# Side-chain changes in a nanobody against a bacterial four-helix bundle protein

## Sequences and site

Target, a bacterial four-helix bundle protein (possibly one domain of it): MFIAYEIAKELIVSLRPIVPAIKRHDADLADQLRRAAQSVLLNLGEGKKFANGNRRKHYEIAQGSANEVKAALDAAEAWGWLEVRGAEWALVDRLLAVLWKLTHAPSIQQLAPRKRP

Starting binder, a 126-residue nanobody (VHH): QVQLQESGGGLVQAGGSLRLSCAASGNTSNIFLTGWYRQAPGKERELVASITRSGSTNYADSVKGRFTISRDNAKNTVYLQMNSLKPEDTAVYYCAALSVQDITGDEDYVKDFTYWGQGTQVTVSS

In silico complex, binder last:
């Protein structure tokens, strides 16, 4: 299972009610949010096909798009257009953390196993 | 904060079927992934199947085509339909869940789940 890809899918699902809520106030911001979220998923799908610098390039594009999702959510919240934080905030936070690892991680042979909680 | 309760295990003849249920209670809104693990005596625990909140599924090769994972979001319950059972499927089956906050990311991932059920015995007689 490619966890970053699955997080990106769940993020899009969580944004289904958010995009229309923003669109009522600012259609351009809503469109930016939608396009950025889709760009994350598409670039993760493309990057996974490679094992070289093209993989990192696509993951870096996905990372930039995920930052754009975060910024659009921040802007909508700052304007008071969003009532309550939902799962989208936790999902975008975890997606950014995973993307940082994908774009800066050493080889898998150098990674220590995750400790159990 | 999340509790998982398995049910549906038991004794069945080879070629038979069982349906396992995993009911989740507590703060279930943050569950990202739910899975079934099994552990036979003297063996390591292995992932059998998993399902995301949106319905994406993953299966161990040994159970593909025989087992089906599904979820009922209204009941906060995940099911494992086990068909064409073999004696090799004999194990304690555990439900496990991963919260969004506990996701740790690498591409070859989900090695540790946050919450675990107590397990239900499945015994397949020849």
């Amino acid at each position: 299972m490619f966890i970053a890809y699955e997080i990106a899918k769940e993020l899009i699902v969580s944004l289904r009610p958010i995009v229309p809520a923003i669109k009522r106030h600012d259609a351009d911001l809503a469109d930016q949010l939608r396009r950025a979220a889709q760009s994350v998923l598409l670039n993760l799908g493309e990057g996974k096909k490679f094992a070289n610098g093209n993989r990192r390039k696509h993951y870096e594009i996905a990372q930039g798009s995920a930052n754009e999702v975060k910024a659009a959510l921040d802007a909508a919240e700052a304007w008071g257009w969003l009532e309550v934080r939902g799962a989208e905030w936790a999902l975008v936070d975890r997606l950014l953390a995973v993307l940082w690892k994908l774009t800066h991680a050493p080889s898998i042979q150098q990674l220590a196993p995750r400790k159990r909680p | 904060q999340v509790q998982l309760q398995e049910s549906g295990g038991g004794l069945v003849q080879a070629g038979g079927s069982l349906r396992l249920s995993c009911a989740a209670s507590g703060n279930t809104s943050n569950i990202f992934l739910t899975g079934w693990y099994r552990q036979a005596p003297g063996k390591e625990r292995e992932l059998v199947a998993s399902i995301t909140r949106s319905g994406s599924t993953n299966y161990a090769d040994s159970v593909k085509g025989r087992f089906t994972i599904s979820r009922d979001n209204a009941k906060n319950t995940v099911y494992l339909q086990m068909n064409s059972l073999k004696p090799e499927d004999t194990a304690v089956y555990y439900c496990a869940a991963l919260s969004v906050q506990d996701i740790t990311g690498d591409e070859d991932y989900v090695k540790d789940f946050t919450y675990w059920g107590q397990g239900t015995q499945v015994t397949v007689s020849s």

Residues are numbered sequentially along each chain, without an antibody numbering scheme. The site spans the target's N-terminal helix, with Ile3, Glu6, Ile7, Lys9 and Glu10, and a later helical stretch from Ala87 to Lys101. The nanobody's CDR1 and CDR2 loops meet the former, while CDR3 contacts both and initially reaches beyond them.

All structures and effects on binding described here are a model's predictions, and none has been measured. Each mutant is built on the incumbent, the best design up to that point, and compared with it.

## CDR3 and the helix bearing Arg94

The first mutant combines p.Thr104Pro and p.Gly105Gln in CDR3. Thr104 only grazes the target's Lys101, and Gly105 makes marginal contact with the target's Ile3 and Val98. The pair is predicted to stabilize the complex and is carried forward. Pro104 merely brushes Val98, but Gln105 packs against Ala97 and Lys101, and the binder's Gln101 gains a backbone hydrogen bond to the target's Arg94. Further along the loop, Glu107 loses its salt bridge to the target's Lys48 and its hydrogen bond to Tyr59, and Val110 leaves Ile3. Proline may stiffen the loop while glutamine covers more of the helix, but their contributions cannot be separated here.

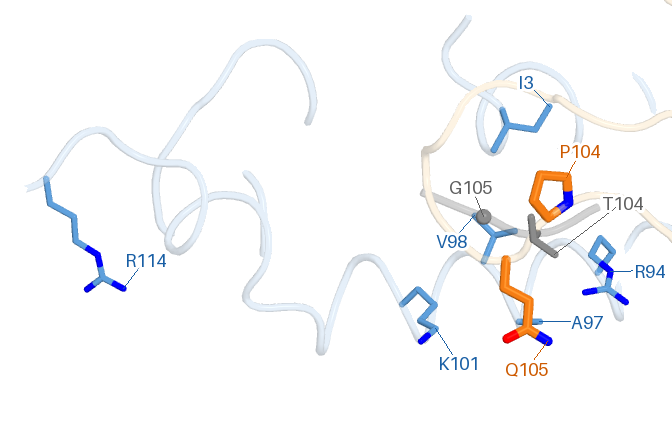
The changes p.Thr104Pro and p.Gly105Gln near target Arg94, Ala97, Val98 and Lys101, with old side chains in gray, new ones in orange and target residues in blue. These views use one predicted model apiece and draw its polar contacts as dashes; the description keeps to bonds found in a majority of the models.

The change p.Ile103Phe replaces a CDR3 residue that packs against the target's Ile3, Ile7 and Arg94 and hydrogen-bonds to Arg94 through its backbone. This mutant is a much poorer predicted binder. The model cannot place it on the target with confidence, so new contacts cannot be assigned. Ile103 lies where the two helices meet, and a large, flat ring may not fit a space that suits a compact, branched side chain.

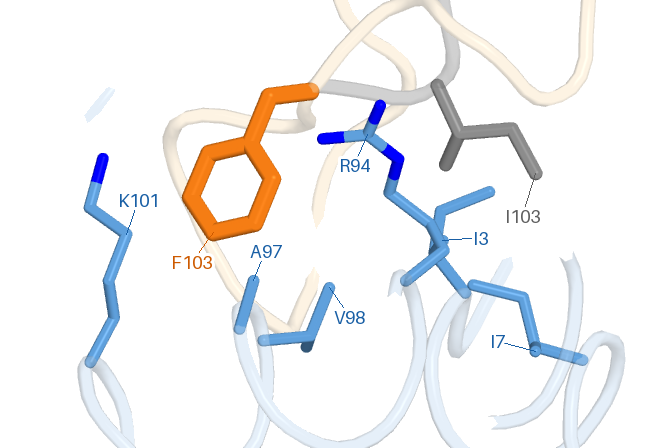
The change p.Ile103Phe, with target residues including Ile3, Ile7 and Arg94.

## CDR2 and the N-terminal helix

In CDR2, Ser56 hydrogen-bonds to the target's oppositely charged Glu6 and Lys9. With p.Ser56Arg, the nanobody is predicted to bind far worse. Arg56 forms a salt bridge with Glu6 and lies against Lys9, bringing two positive charges together. Added packing elsewhere, of the binder's Ser54 on Val13 and Val100 on Arg94, does not compensate. A small neutral hydroxyl can partner both charges, whereas arginine presumably gains one partner at the cost of repelling the other.

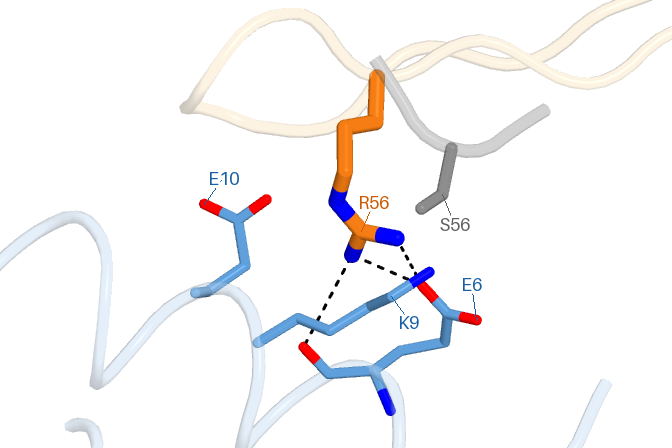
The change p.Ser56Arg beside target Glu6, Lys9 and Glu10.

The nearby change p.Ser54Val removes a hydroxyl from a binder residue that hydrogen-bonds to the target's Glu10 through both side chain and backbone. By the model, the mutant is less likely to bind. Val54 keeps the backbone bond and packs against Glu10 and Val13, and the binder's Arg53 adds a backbone bond to Glu10. The side-chain bond is lost, however, and covering a carboxylate with nonpolar atoms probably costs more than the packing returns.

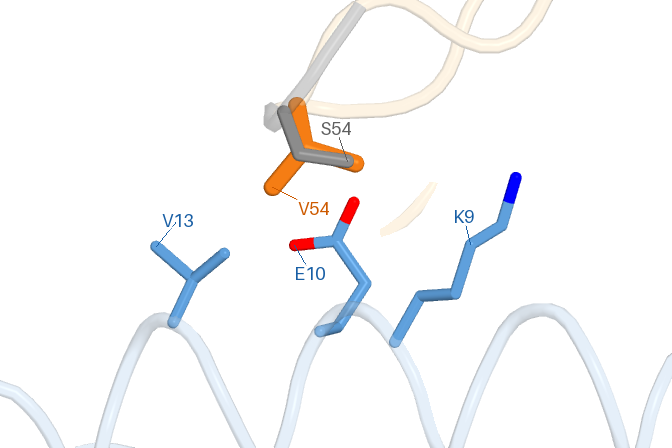
The change p.Ser54Val beside target Lys9, Glu10 and Val13.

With p.Ser56Asp, an acid replaces the serine that links the target's Glu6 and Lys9. The change is predicted to destabilize the complex severely. Asp56 makes a salt bridge with Lys9 but sits close to the like charge of Glu6, the mirror image of the arginine mutant. A charge of either sign appears to meet an unfavorable neighbor here.

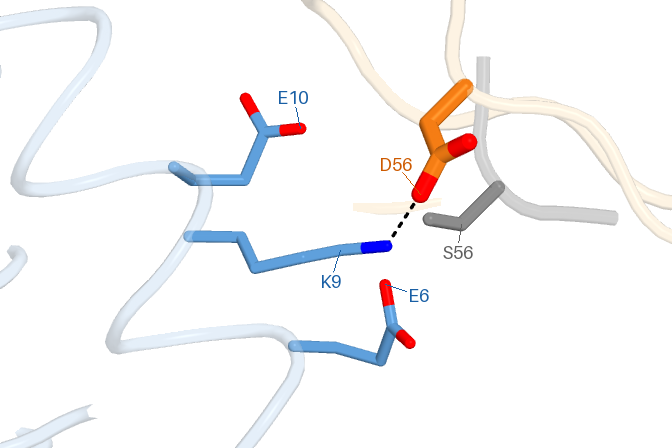
The change p.Ser56Asp beside target Glu6, Lys9 and Glu10.

## Core and rim contacts of the three loops

Back in CDR3, p.Pro104Arg alters a residue that has only glancing contact with the target's Val98. The result is a poorer predicted binder. Arg104 makes the same slight contact, while the neighboring Ile103 loses its backbone hydrogen bond to the target's Arg94. This suggests that proline acts through loop shape, its ring restraining the backbone so that Ile103 is well presented.

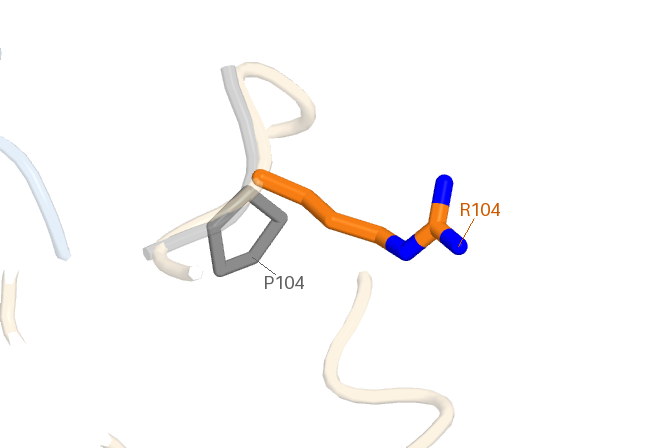
The change p.Pro104Arg, with no target residue near enough to be drawn.

The change p.Ile103Met puts an unbranched side chain in place of the isoleucine seated against the target's Ile3, Ile7 and Arg94. The mutant is far less likely to bind, by the model, and no reliable binding geometry emerges. Methionine is hydrophobic and similar in volume, so together with the phenylalanine result this points to a need for isoleucine's particular shape.

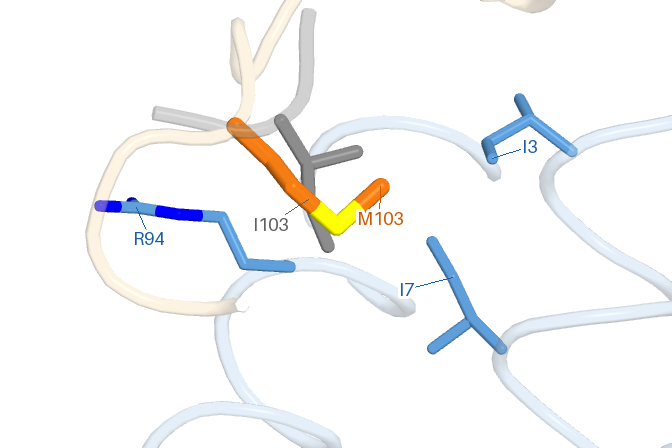
The change p.Ile103Met among target Ile3, Ile7 and Arg94.

Another mutant pairs p.Asn58Trp in CDR2 with p.Val100Asp in CDR3. Asn58 just reaches the target's Met1, whereas Val100 packs against Ala90 and Leu91. Together the changes are predicted to destabilize the complex greatly. The nanobody shifts on the target, bringing its Phe32 against Leu91. Trp58 finds no consistent partner, and Asp100 only skims Arg94. Placing a carboxylate at a nonpolar patch is a plausible cause, although the tryptophan may also contribute.

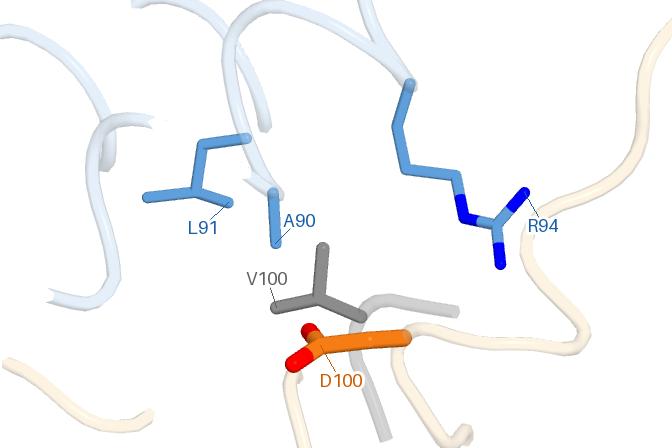
The change p.Val100Asp beside target Ala90, Leu91 and Arg94.

In CDR1, p.Phe32Tyr adds a hydroxyl to a ring that, in the starting complex, packs against the target's Ile3, Glu6, Ile7 and Glu10. This mutant is predicted to bind much worse, and its placement on the target becomes uncertain. The ring probably fits too closely to allow an extra polar group, which would need both room and a hydrogen-bond partner.

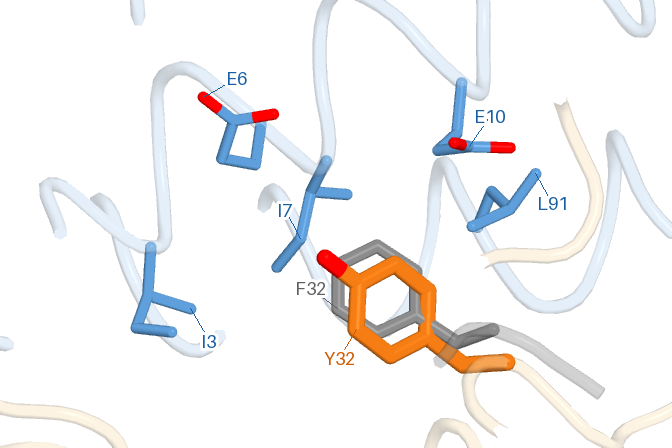
The change p.Phe32Tyr among target Ile3, Glu6, Ile7, Glu10 and Leu91.

The changes p.Leu33Tyr in CDR1 and p.Arg53Tyr in CDR2 are made together. In the incumbent, Leu33 lightly touches the target's Met1, and Arg53 is at the margin of Glu10. The double mutant is a far poorer predicted binder, for which the model settles on no dependable arrangement. Such slight contacts do not explain so large an effect. The rings might crowd the loops, but neither change can be singled out.

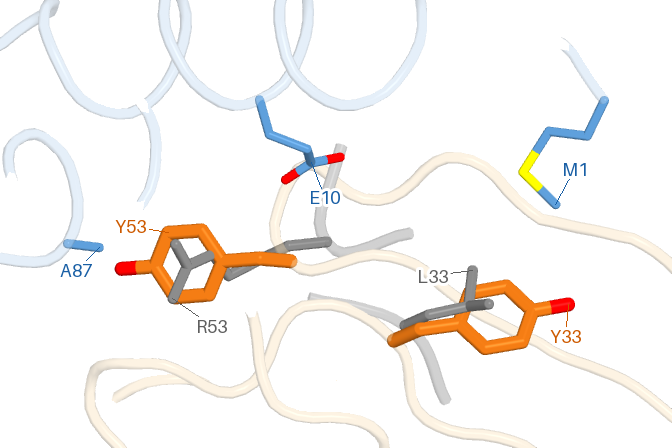
The changes p.Leu33Tyr and p.Arg53Tyr, with target Met1, Glu10 and Ala87.

The change p.Ser56Tyr keeps a neutral hydroxyl at the binder position that hydrogen-bonds to the target's Glu6 and Lys9, but mounts it on a large ring. The mutant is predicted to bind worse. Tyr56 packs against Met1 and Glu6 and makes neither of serine's hydrogen bonds. Avoiding charge thus seems insufficient, and the hydroxyl probably has to sit close to the backbone to reach both partners.

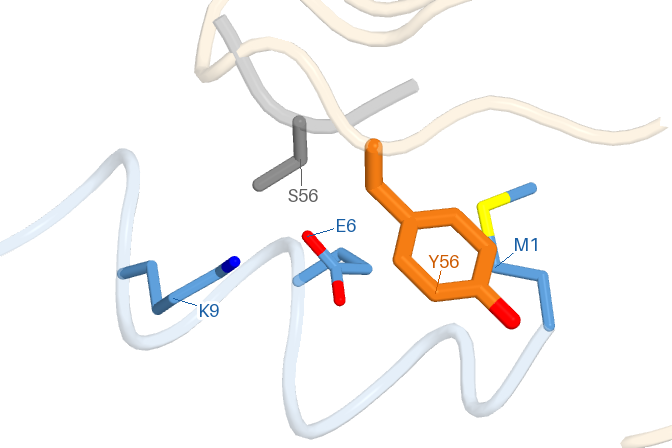
The change p.Ser56Tyr beside target Met1, Glu6 and Lys9.

## The Ala90–Lys101 face and the Glu6–Lys9 pair

In CDR3, p.Val100Ile adds one carbon to the side chain resting on the target's Ala90 and Leu91. The mutant is a better predicted binder and becomes the incumbent. Ile100 packs against the same residues, so no new partner accounts for the gain. It probably fills this nonpolar patch more completely while retaining valine's branching.

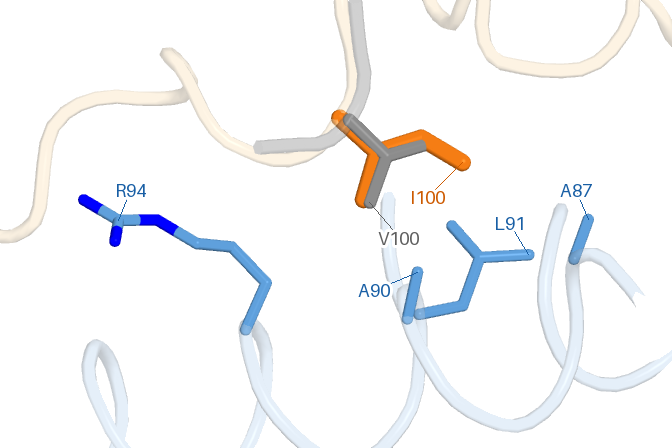
The change p.Val100Ile beside target Ala87, Ala90, Leu91 and Arg94.

On this background, p.Ser56Arg again replaces the serine bonded to the target's Glu6 and Lys9. It is predicted to destabilize the complex, though less severely than before. Arg56 now forms salt bridges with both Glu6 and Glu10, and the binder's Phe32 and Ser54 gain packing on Leu91 and Val13, respectively. The additional salt bridge may soften the penalty, but arginine still lies against the positive Lys9 and gives up serine's paired hydrogen bonds.

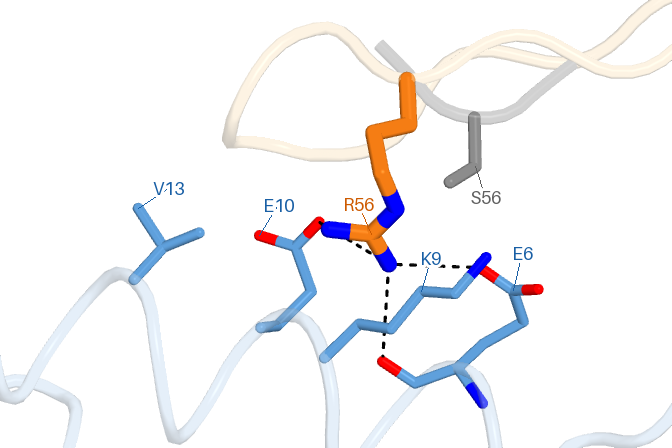
The change p.Ser56Arg beside target Glu6, Lys9, Glu10 and Val13.

The change p.Pro104Phe replaces the CDR3 proline, which at this stage has faint contacts with the target's Ile3, Arg94 and Val98. By the model, this mutant is much less likely to bind. Phe104 makes no lasting contact with the target. As with arginine, a larger side chain finds nothing useful to hold, and the loss of proline's backbone restraint is the likely cost.

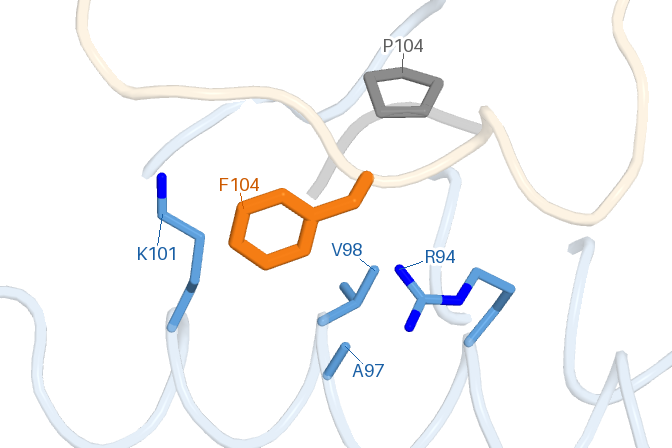
The change p.Pro104Phe, with target Arg94, Ala97, Val98 and Lys101.

At the next position, p.Gln105Leu replaces a polar side chain packed against the target's Ala97 and Lys101. The mutant is predicted to bind better and takes over as the incumbent. Leu105 keeps these contacts and extends to Arg94, against which the binder's Ile100 now also packs. Arginine and lysine carry their charges at the ends of long hydrocarbon stems. With Ala97, those stems probably form a surface better suited to leucine than to an amide.

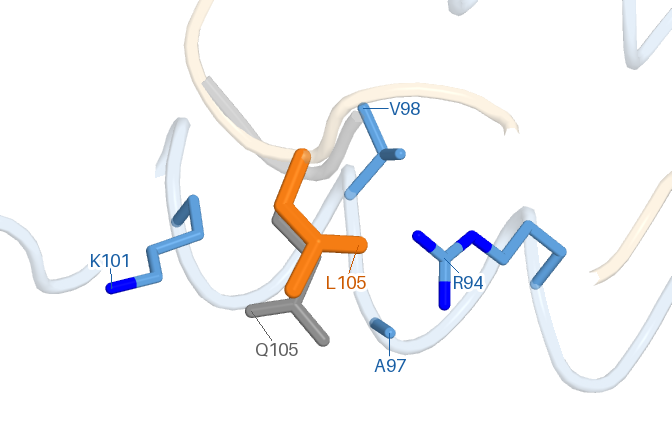
The change p.Gln105Leu beside target Arg94, Ala97, Val98 and Lys101.

The change p.Leu105Ala trims the side chain spanning the target's Arg94, Ala97 and Lys101 to a methyl group. This yields a poorer predicted binder. Ala105 packs against Ala97 and Val98 but no longer against Arg94 or Lys101. Gains elsewhere, of the binder's Asp106 on Lys101 and Phe32 on Ile3, do not offset the loss. The position appears to need reach as well as nonpolar character.

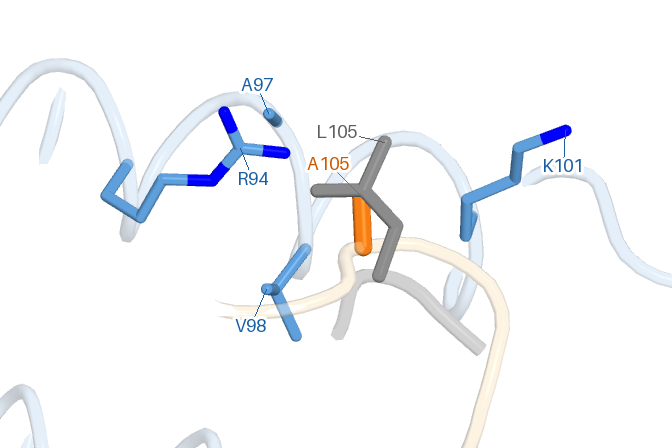
The change p.Leu105Ala beside target Arg94, Ala97, Val98 and Lys101.

## The resulting complex

The best design overall carries p.Val100Ile, p.Thr104Pro and p.Gly105Leu, the last reached by way of glutamine. It is a far better predicted binder than the starting nanobody, and its interface is modelled with confidence.

Final binder: QVQLQESGGGLVQAGGSLRLSCAASGNTSNIFLTGWYRQAPGKERELVASITRSGSTNYADSVKGRFTISRDNAKNTVYLQMNSLKPEDTAVYYCAALSIQDIPLDEDYVKDFTYWGQGTQVTVSS

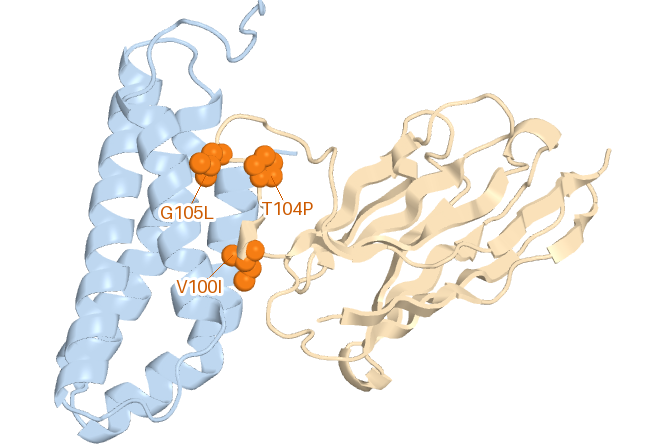
The whole final complex, with the target in pale blue, the binder in pale orange and the side chains that differ from the start as orange spheres.

## What the target favors

On the target's later helix, the predictions favor medium-sized, branched nonpolar side chains from CDR3. Ile100 covers Ala90, Leu91 and Arg94, and Leu105 covers Arg94, Ala97 and Lys101. Ile103 spans Ile7 and Arg94, with a backbone hydrogen bond to the latter, and proline is preferred at binder position 104, probably for loop shape.

On the N-terminal helix, they favor the binder's Phe32 against Glu6, Ile7 and Glu10, with Leu33 on Met1 and small hydroxyl-bearing residues in CDR2. Thr52 and Ser54 hydrogen-bond to Glu10, while Ser56 bridges Glu6 and Lys9.

The predictions argue against charge or bulk at binder position 56, valine at 54, tyrosine at 32, phenylalanine or methionine at 103, large side chains at 104 and a very short one at 105. Aspartate at 100, tryptophan at 58 and tyrosine at 33 or 53 are also suspect, although each appears only in a double mutant. Despite the site's many charges, the model prefers close nonpolar fit and short, neutral hydrogen bonds to the added salt bridges tried here.